# Mutating a minibinder against a Chloroflexota protein

The target is a pyridoxamine 5'-phosphate oxidase N-terminal domain-containing protein from Chloroflexota.

Target sequence: MPDSNGAMSPGELRMFLDERHLAIITTNGADGVPHSTPVWYLVENDGALAVIVLTNAVKLRNIERDALVSITIAPETRPYAYARYRGTASVHYDGVDGYPLAMAQRYMGNEPGRTWLEEQGQDPFAVIRLLDSSPQTWSDLELE

Starting minibinder: SEEEERRRRKEEALRALRDLFVALYADLLDNDDPEANRRRAERALRFMVRLAREAGVSPEELAAIIQRVQERRAPSEKALPRRIMEILRAILAS

The two are predicted to dock like this:
């Protein structure tokens, strides 16, 4: 349960992440300036966040140059909250065949997601994993 | 009832269309391959038009979602939003 400071318990965090939110991934630009873009995310069984990135993406080039990243997840509507994961990302090109379907179904629904991939395929991609054992969290406490 | 189920499906589709377009738009801005971008946008927009039609989302509602996402961009990115709307209009006219 959140305490008076708004931090989420592990169970609350898992429930929050299971909701469909848009995440922001921040990578280190070539000139040292932060590069932030919205992404879809999955939560892995070990608690890592997983993100699909296209092989021609600037964010992927940034990560391959410097794997330190931050991923922040926040809802679009009240109640306000966030979870922020930081650390060294890993980049995976192999063993990732199941991610496109899982991601599409999570965000688009089971049938539209399946149909999307059957018709469009998946452009060349990698999966970015970020494990943070102590993500920073906060949720809005409604006090009278 | 059937009316409540149709409304629910339409609301789910509207959310899915917005989320898909946001992800698409972010990908288009985050690379430097114009031909791949055009192909990816066309494929995605064709799918979105079909999904919208199947869920009872009008072409006007779909265009509004797309325009809302694009309106938050600085004017310096005018070429991409214009190209997206041209592709959408061509799809809808066919």

All structures and outcomes here are computational predictions, and none has been tested in the lab.

## 1. R18I, D27G and F47I

The first mutant changes three binder residues. R18 grazes the target's E76, D27 rests on its L54, and F47 lies against its M108, P112, T115 and W116.

This mutant is predicted to bind much more weakly, so the starting design remains the incumbent. It cannot be placed reliably on the target, and no single mutation can be blamed.

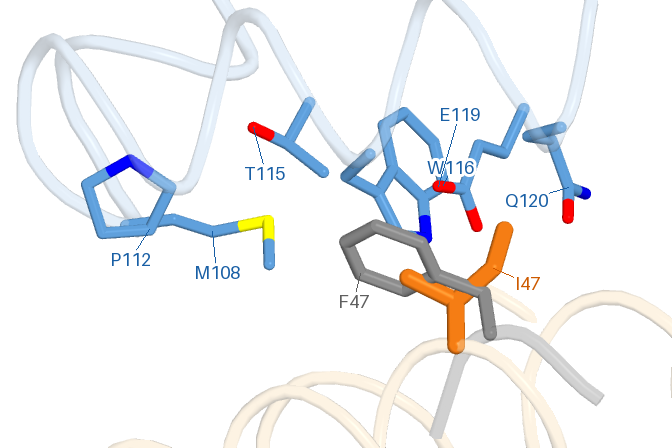
F47I beside target M108, P112, T115 and W116, with the old side chain gray, the new one orange and target residues blue. These views use one predicted model apiece and draw its polar contacts as dashes; the discussion ignores those that don't recur across predictions.

## 2. R18Y

In the binder's first helix, R18, which only brushes target E76, becomes tyrosine. The mutant is expected to be a stronger binder and becomes the incumbent.

Y18 hydrogen bonds to E76, while binder R15 gains a hydrogen bond to the backbone of target R20. The stiffer tyrosine may present its polar tip more steadily than arginine does.

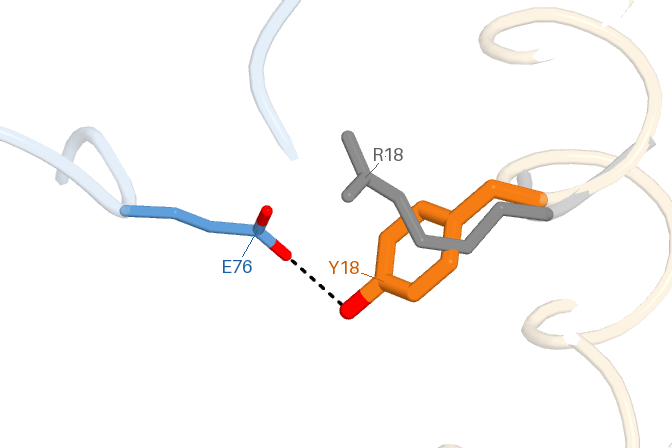
R18Y beside target E76.

## 3. V22A

One turn along, binder V22 sits against target L22. With alanine there, the design is predicted to bind more tightly, and V22A is kept.

A22 hardly reaches L22, but binder L20 now meets target W40. A smaller side chain may let the helix settle closer.

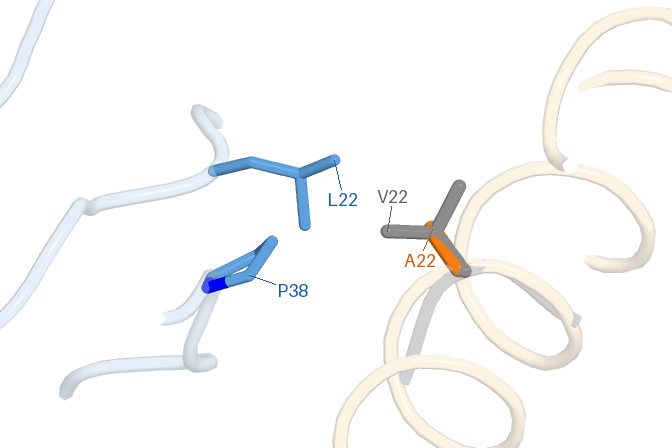
V22A with target L22 and P38.

## 4. R73Y and S94Q

R73, in the binder's third helix, forms a salt bridge with target E76, while the terminal S94 has no lasting contact. Changing both gives what is expected to be a stronger binder, and both mutations carry forward.

Y73 hydrogen bonds to E76 and lies against target L22 and P38. Binder Y18 and D19 also close in on L22. Since Q94 stays off the interface, covering this nonpolar patch is the likelier cause, though neither mutation is tested alone.

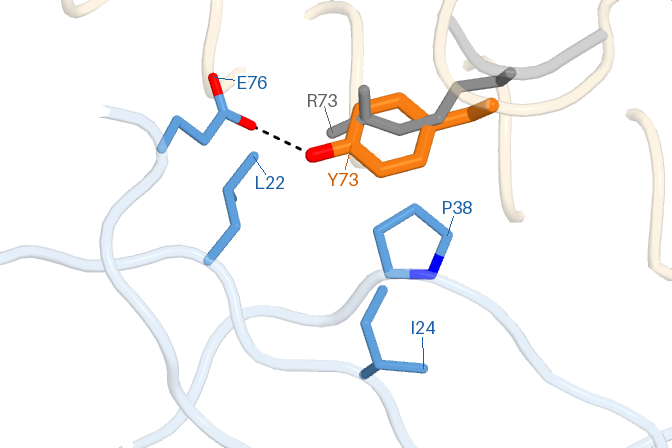
R73Y among target L22, I24, P38 and E76.

## 5. D30S

D30, in the loop after the binder's first helix, hydrogen bonds to target H35 and the backbone of K59, forms a salt bridge with K59, and touches V58. The serine mutant is predicted to bind far more weakly and is dropped.

S30 keeps only the V58 contacts, including a hydrogen bond between backbones. Serine is probably too short, and it lacks the charge. A new salt bridge from binder D27 to K59 apparently cannot compensate.

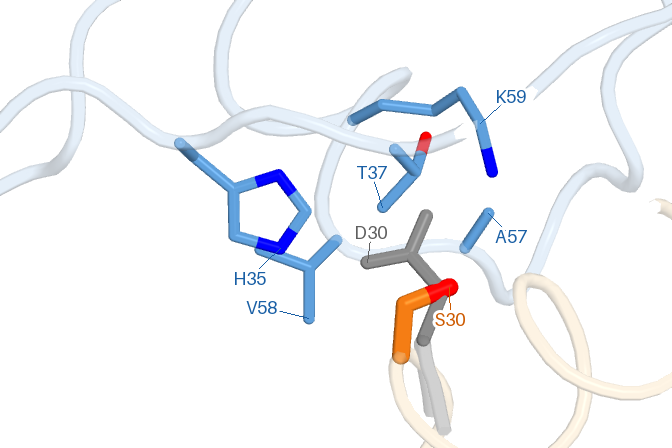
D30S with target H35, T37, V58 and K59.

## 6. A23Y and R50K

Binder A23 sits on target W40, and R50, in the second helix, pairs with target E119. The double mutant is expected to be a weaker binder, so the incumbent stays.

Y23 still touches W40 and K50 keeps the salt bridge, leaving the loss unexplained by the contacts.

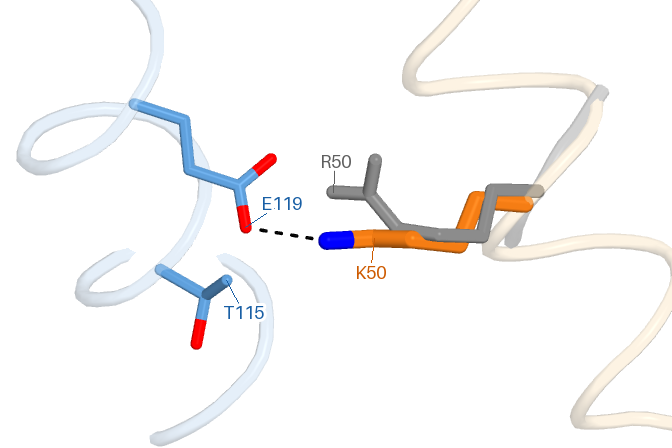
R50K near target T115 and E119.

## 7. D27W

Tryptophan replaces binder D27, which rests on target L54. The result is predicted to bind much more weakly and is set aside.

W27 still meets L54, but binder N31 shifts its contact with target N56, and binder R43 loses a backbone hydrogen bond with target Q120. The bulky ring may nudge the binder out of position.

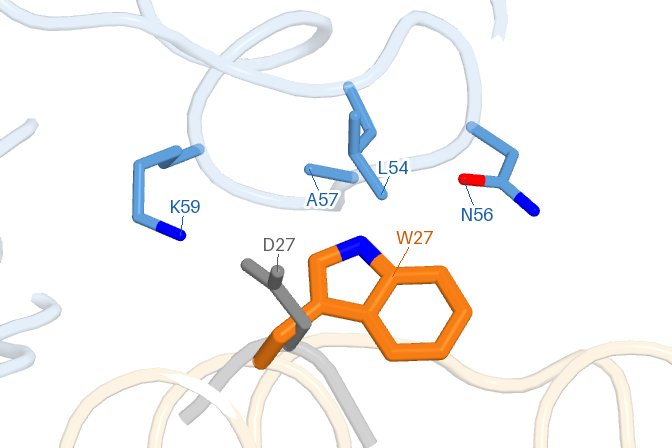
D27W with target L54, N56, A57 and K59.

## 8. F47L

In the incumbent, F47 on the second helix spans target M108, T115, W116 and E119. With leucine instead, a far weaker binder is expected, and F47 stays.

L47 reaches only target W116 and Q120, and binder A16 loses M108. Leucine is also hydrophobic, so the ring's breadth and flat shape probably matter.

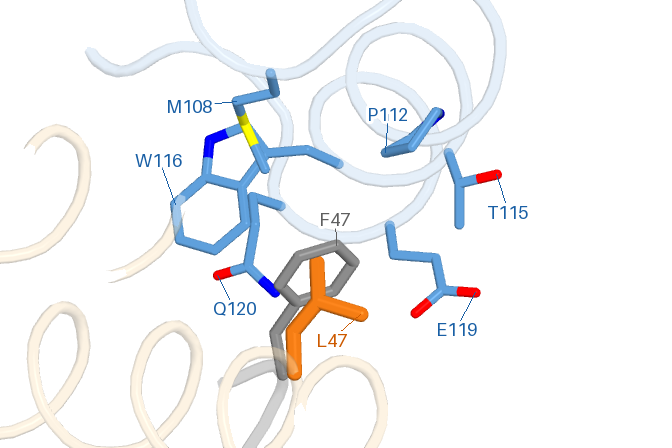
F47L facing target M108, T115, W116, E119 and Q120.

## 9. N31Y

Binder loop residue N31, which leans on target N56, becomes tyrosine. This mutant is predicted to bind more weakly and is not kept.

Y31 retains the contact and even adds a hydrogen bond to N56, so the contacts offer no explanation.

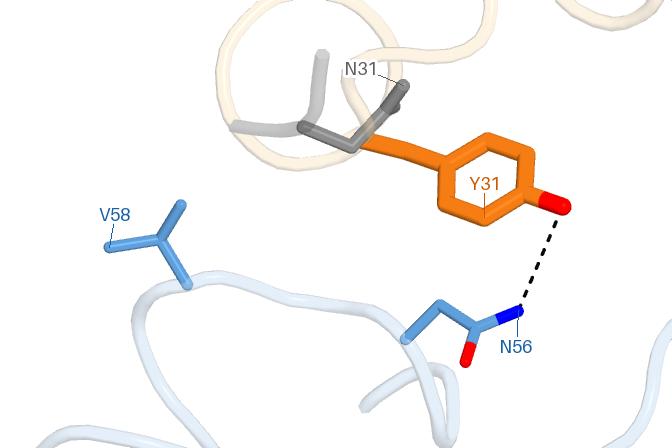
N31Y beside target N56 and V58.

## 10. L20I, N31L and R50Q

Binder L20 nestles among target W40, M108 and W116. N31 touches target N56, and R50 pairs with target E119. Together, the mutations are expected to make a much weaker binder, and the incumbent holds.

I20 loses W116 and Q50 loses the salt bridge, although L31 spreads onto target L54 and A57. Isoleucine's different branching or the missing charge could be responsible, but the three effects cannot be separated.

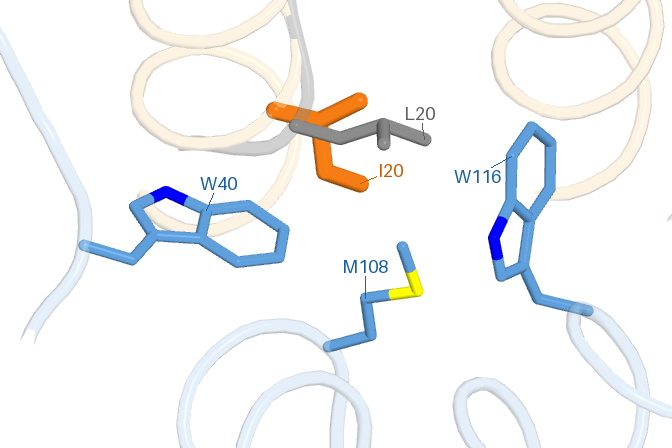
L20I among target W40, M108 and W116.

## 11. D19Y, A44N and P59A

Binder D19 forms a salt bridge with target R20 and touches L22, W40 and Y107. Binder A44 meets target W116, while P59 has no steady partner. The mutant is predicted to bind more tightly and takes over as incumbent.

Y19 keeps those neighbors, trading the salt bridge for packing against R20 and a hydrogen bond to its backbone. N44 hydrogen bonds to W116, and A59 stays off the interface. Either the larger ring or the new amide could account for the gain.

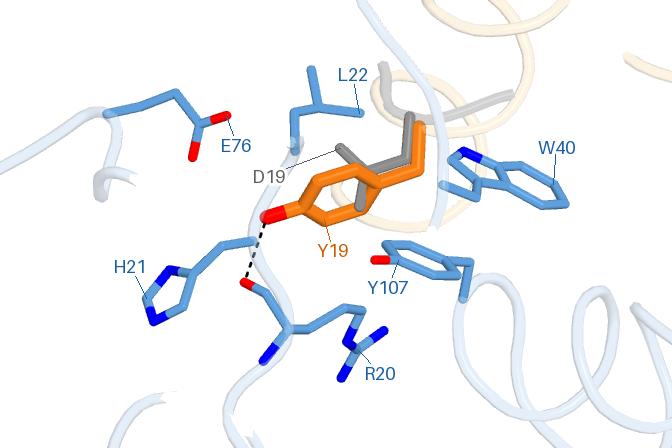
D19Y among target R20, L22, W40 and Y107.

## 12. D27Q and D30S

Binder D27 lies against target L54, and D30 engages target H35, T37, V58 and K59. Replacing both is expected to yield a weaker binder, so neither mutation is kept.

Q27 still touches L54, but S30 retains only its backbone hydrogen bond with V58. As in mutant 5, losing the carboxylate at position 30 is the likely cost.

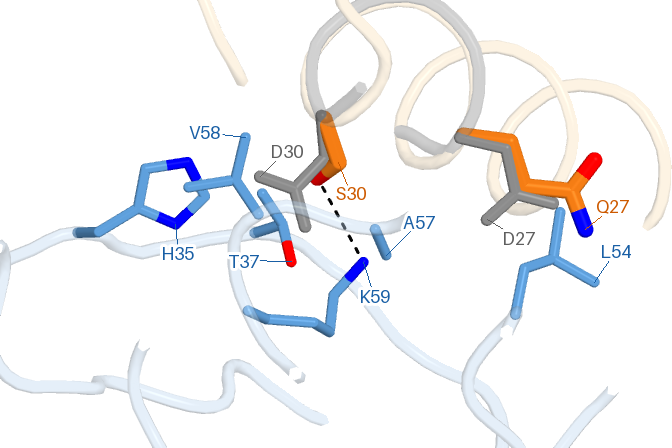
D30S and D27Q with target H35, T37, L54, V58 and K59.

## 13. D30Q, D33N and Y73V

Binder D30 bridges target H35 and K59, D33 skims target N56, and Y73 covers target L22 and P38. This combination is predicted to bind far more weakly, leaving the incumbent in place.

Q30 hydrogen bonds to K59 but loses the salt bridge, H35 and V58. V73 gives up L22, and N33 has no lasting contact. The losses at positions 30 and 73 may both contribute.

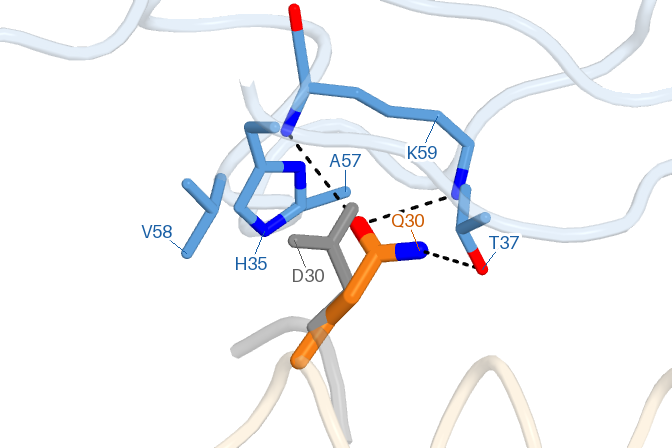
D30Q with target H35, T37, V58 and K59.

## 14. S76D

S76, in a binder loop with no steady target contact, becomes aspartate. The mutant is predicted to bind about as tightly as the incumbent, which stays.

D76 finds no partner either, probably explaining why the added charge matters little.

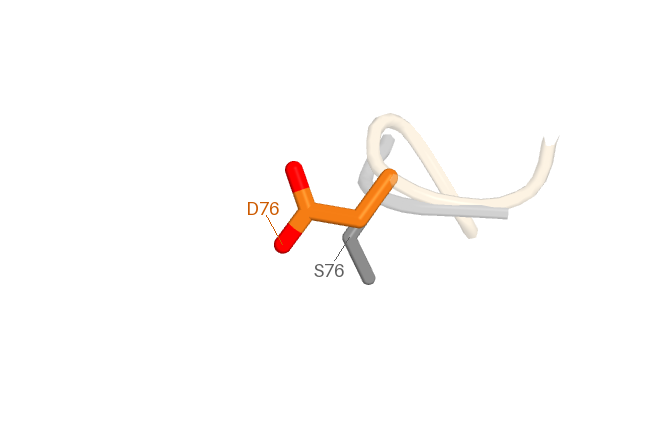
S76D, with no target residue close enough to draw.

## 15. D27Q and A36D

Binder D27 touches target L54, while A36, in the second helix, has no regular partner. Expected binding is essentially unchanged by this pair, and the incumbent is retained.

Q27 keeps L54, and D36 hydrogen bonds to target N56 as binder N31 loses it. Position 27 seems to tolerate a modest neutral side chain, though the mutations could offset each other.

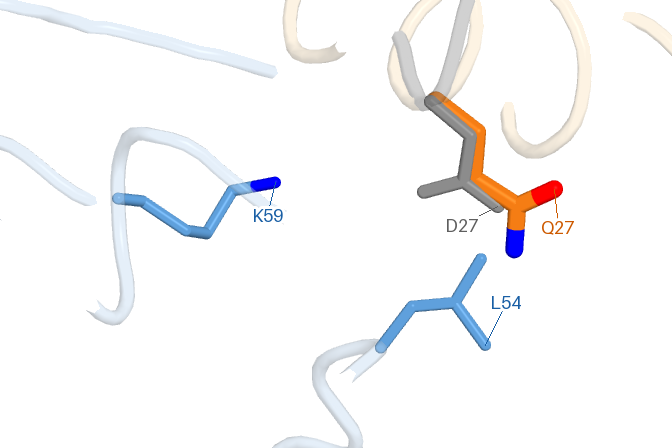
D27Q beside target L54 and K59.

## 16. F47V

Valine replaces binder F47, which now lies across target M108, T115 and W116. The mutant is predicted to bind more weakly and is discarded.

V47 touches only W116, and binder R43 loses its hydrogen bond to target Q120. Like leucine, valine appears too small to span this surface.

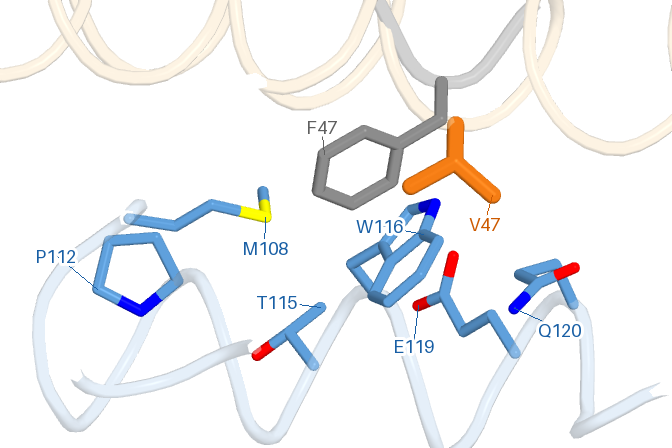
F47V facing target M108, T115, W116 and Q120.

## What the predictions favor

The best design is mutant 11, carrying R18Y, D19Y, V22A, A44N, P59A, R73Y and S94Q. It is predicted to bind much more tightly than the start, with a confidently modelled interface.

Final sequence: SEEEERRRRKEEALRALYYLFAALYADLLDNDDPEANRRRAERNLRFMVRLAREAGVSAEELAAIIQRVQERYAPSEKALPRRIMEILRAILAQ

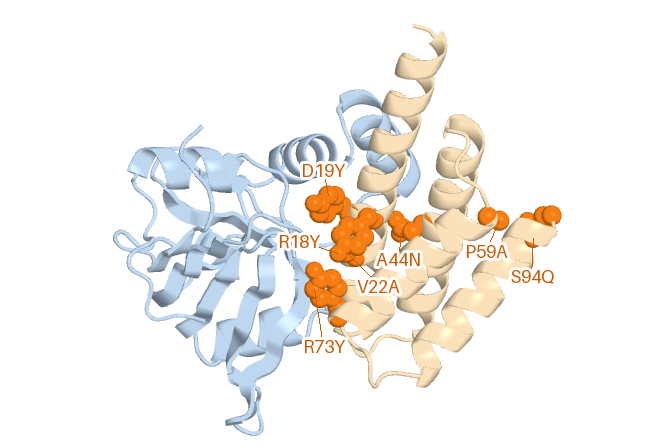
The final complex, with the target pale blue, the binder pale orange and side chains that differ from the start as orange spheres.

The predictions most clearly favor keeping two binder residues: aspartate at 30, to engage target H35 and K59, and phenylalanine at 47, to span target M108, T115 and W116. Around target L22, they favor tyrosine at binder position 18 and a small alanine at 22. Tyrosines at 19 and 73 cover the same area, and asparagine at 44 hydrogen bonds to target W116, though each of these arrives alongside other mutations.

On less direct evidence, the binder should keep leucine at 20 against target M108 and W116, alanine at 23 against target W40, and arginine at 50 opposite target E119. The changes to avoid are removing the carboxylate at binder position 30, swapping the ring at 47 for a smaller aliphatic side chain, and placing bulky aromatics at 27 or 31.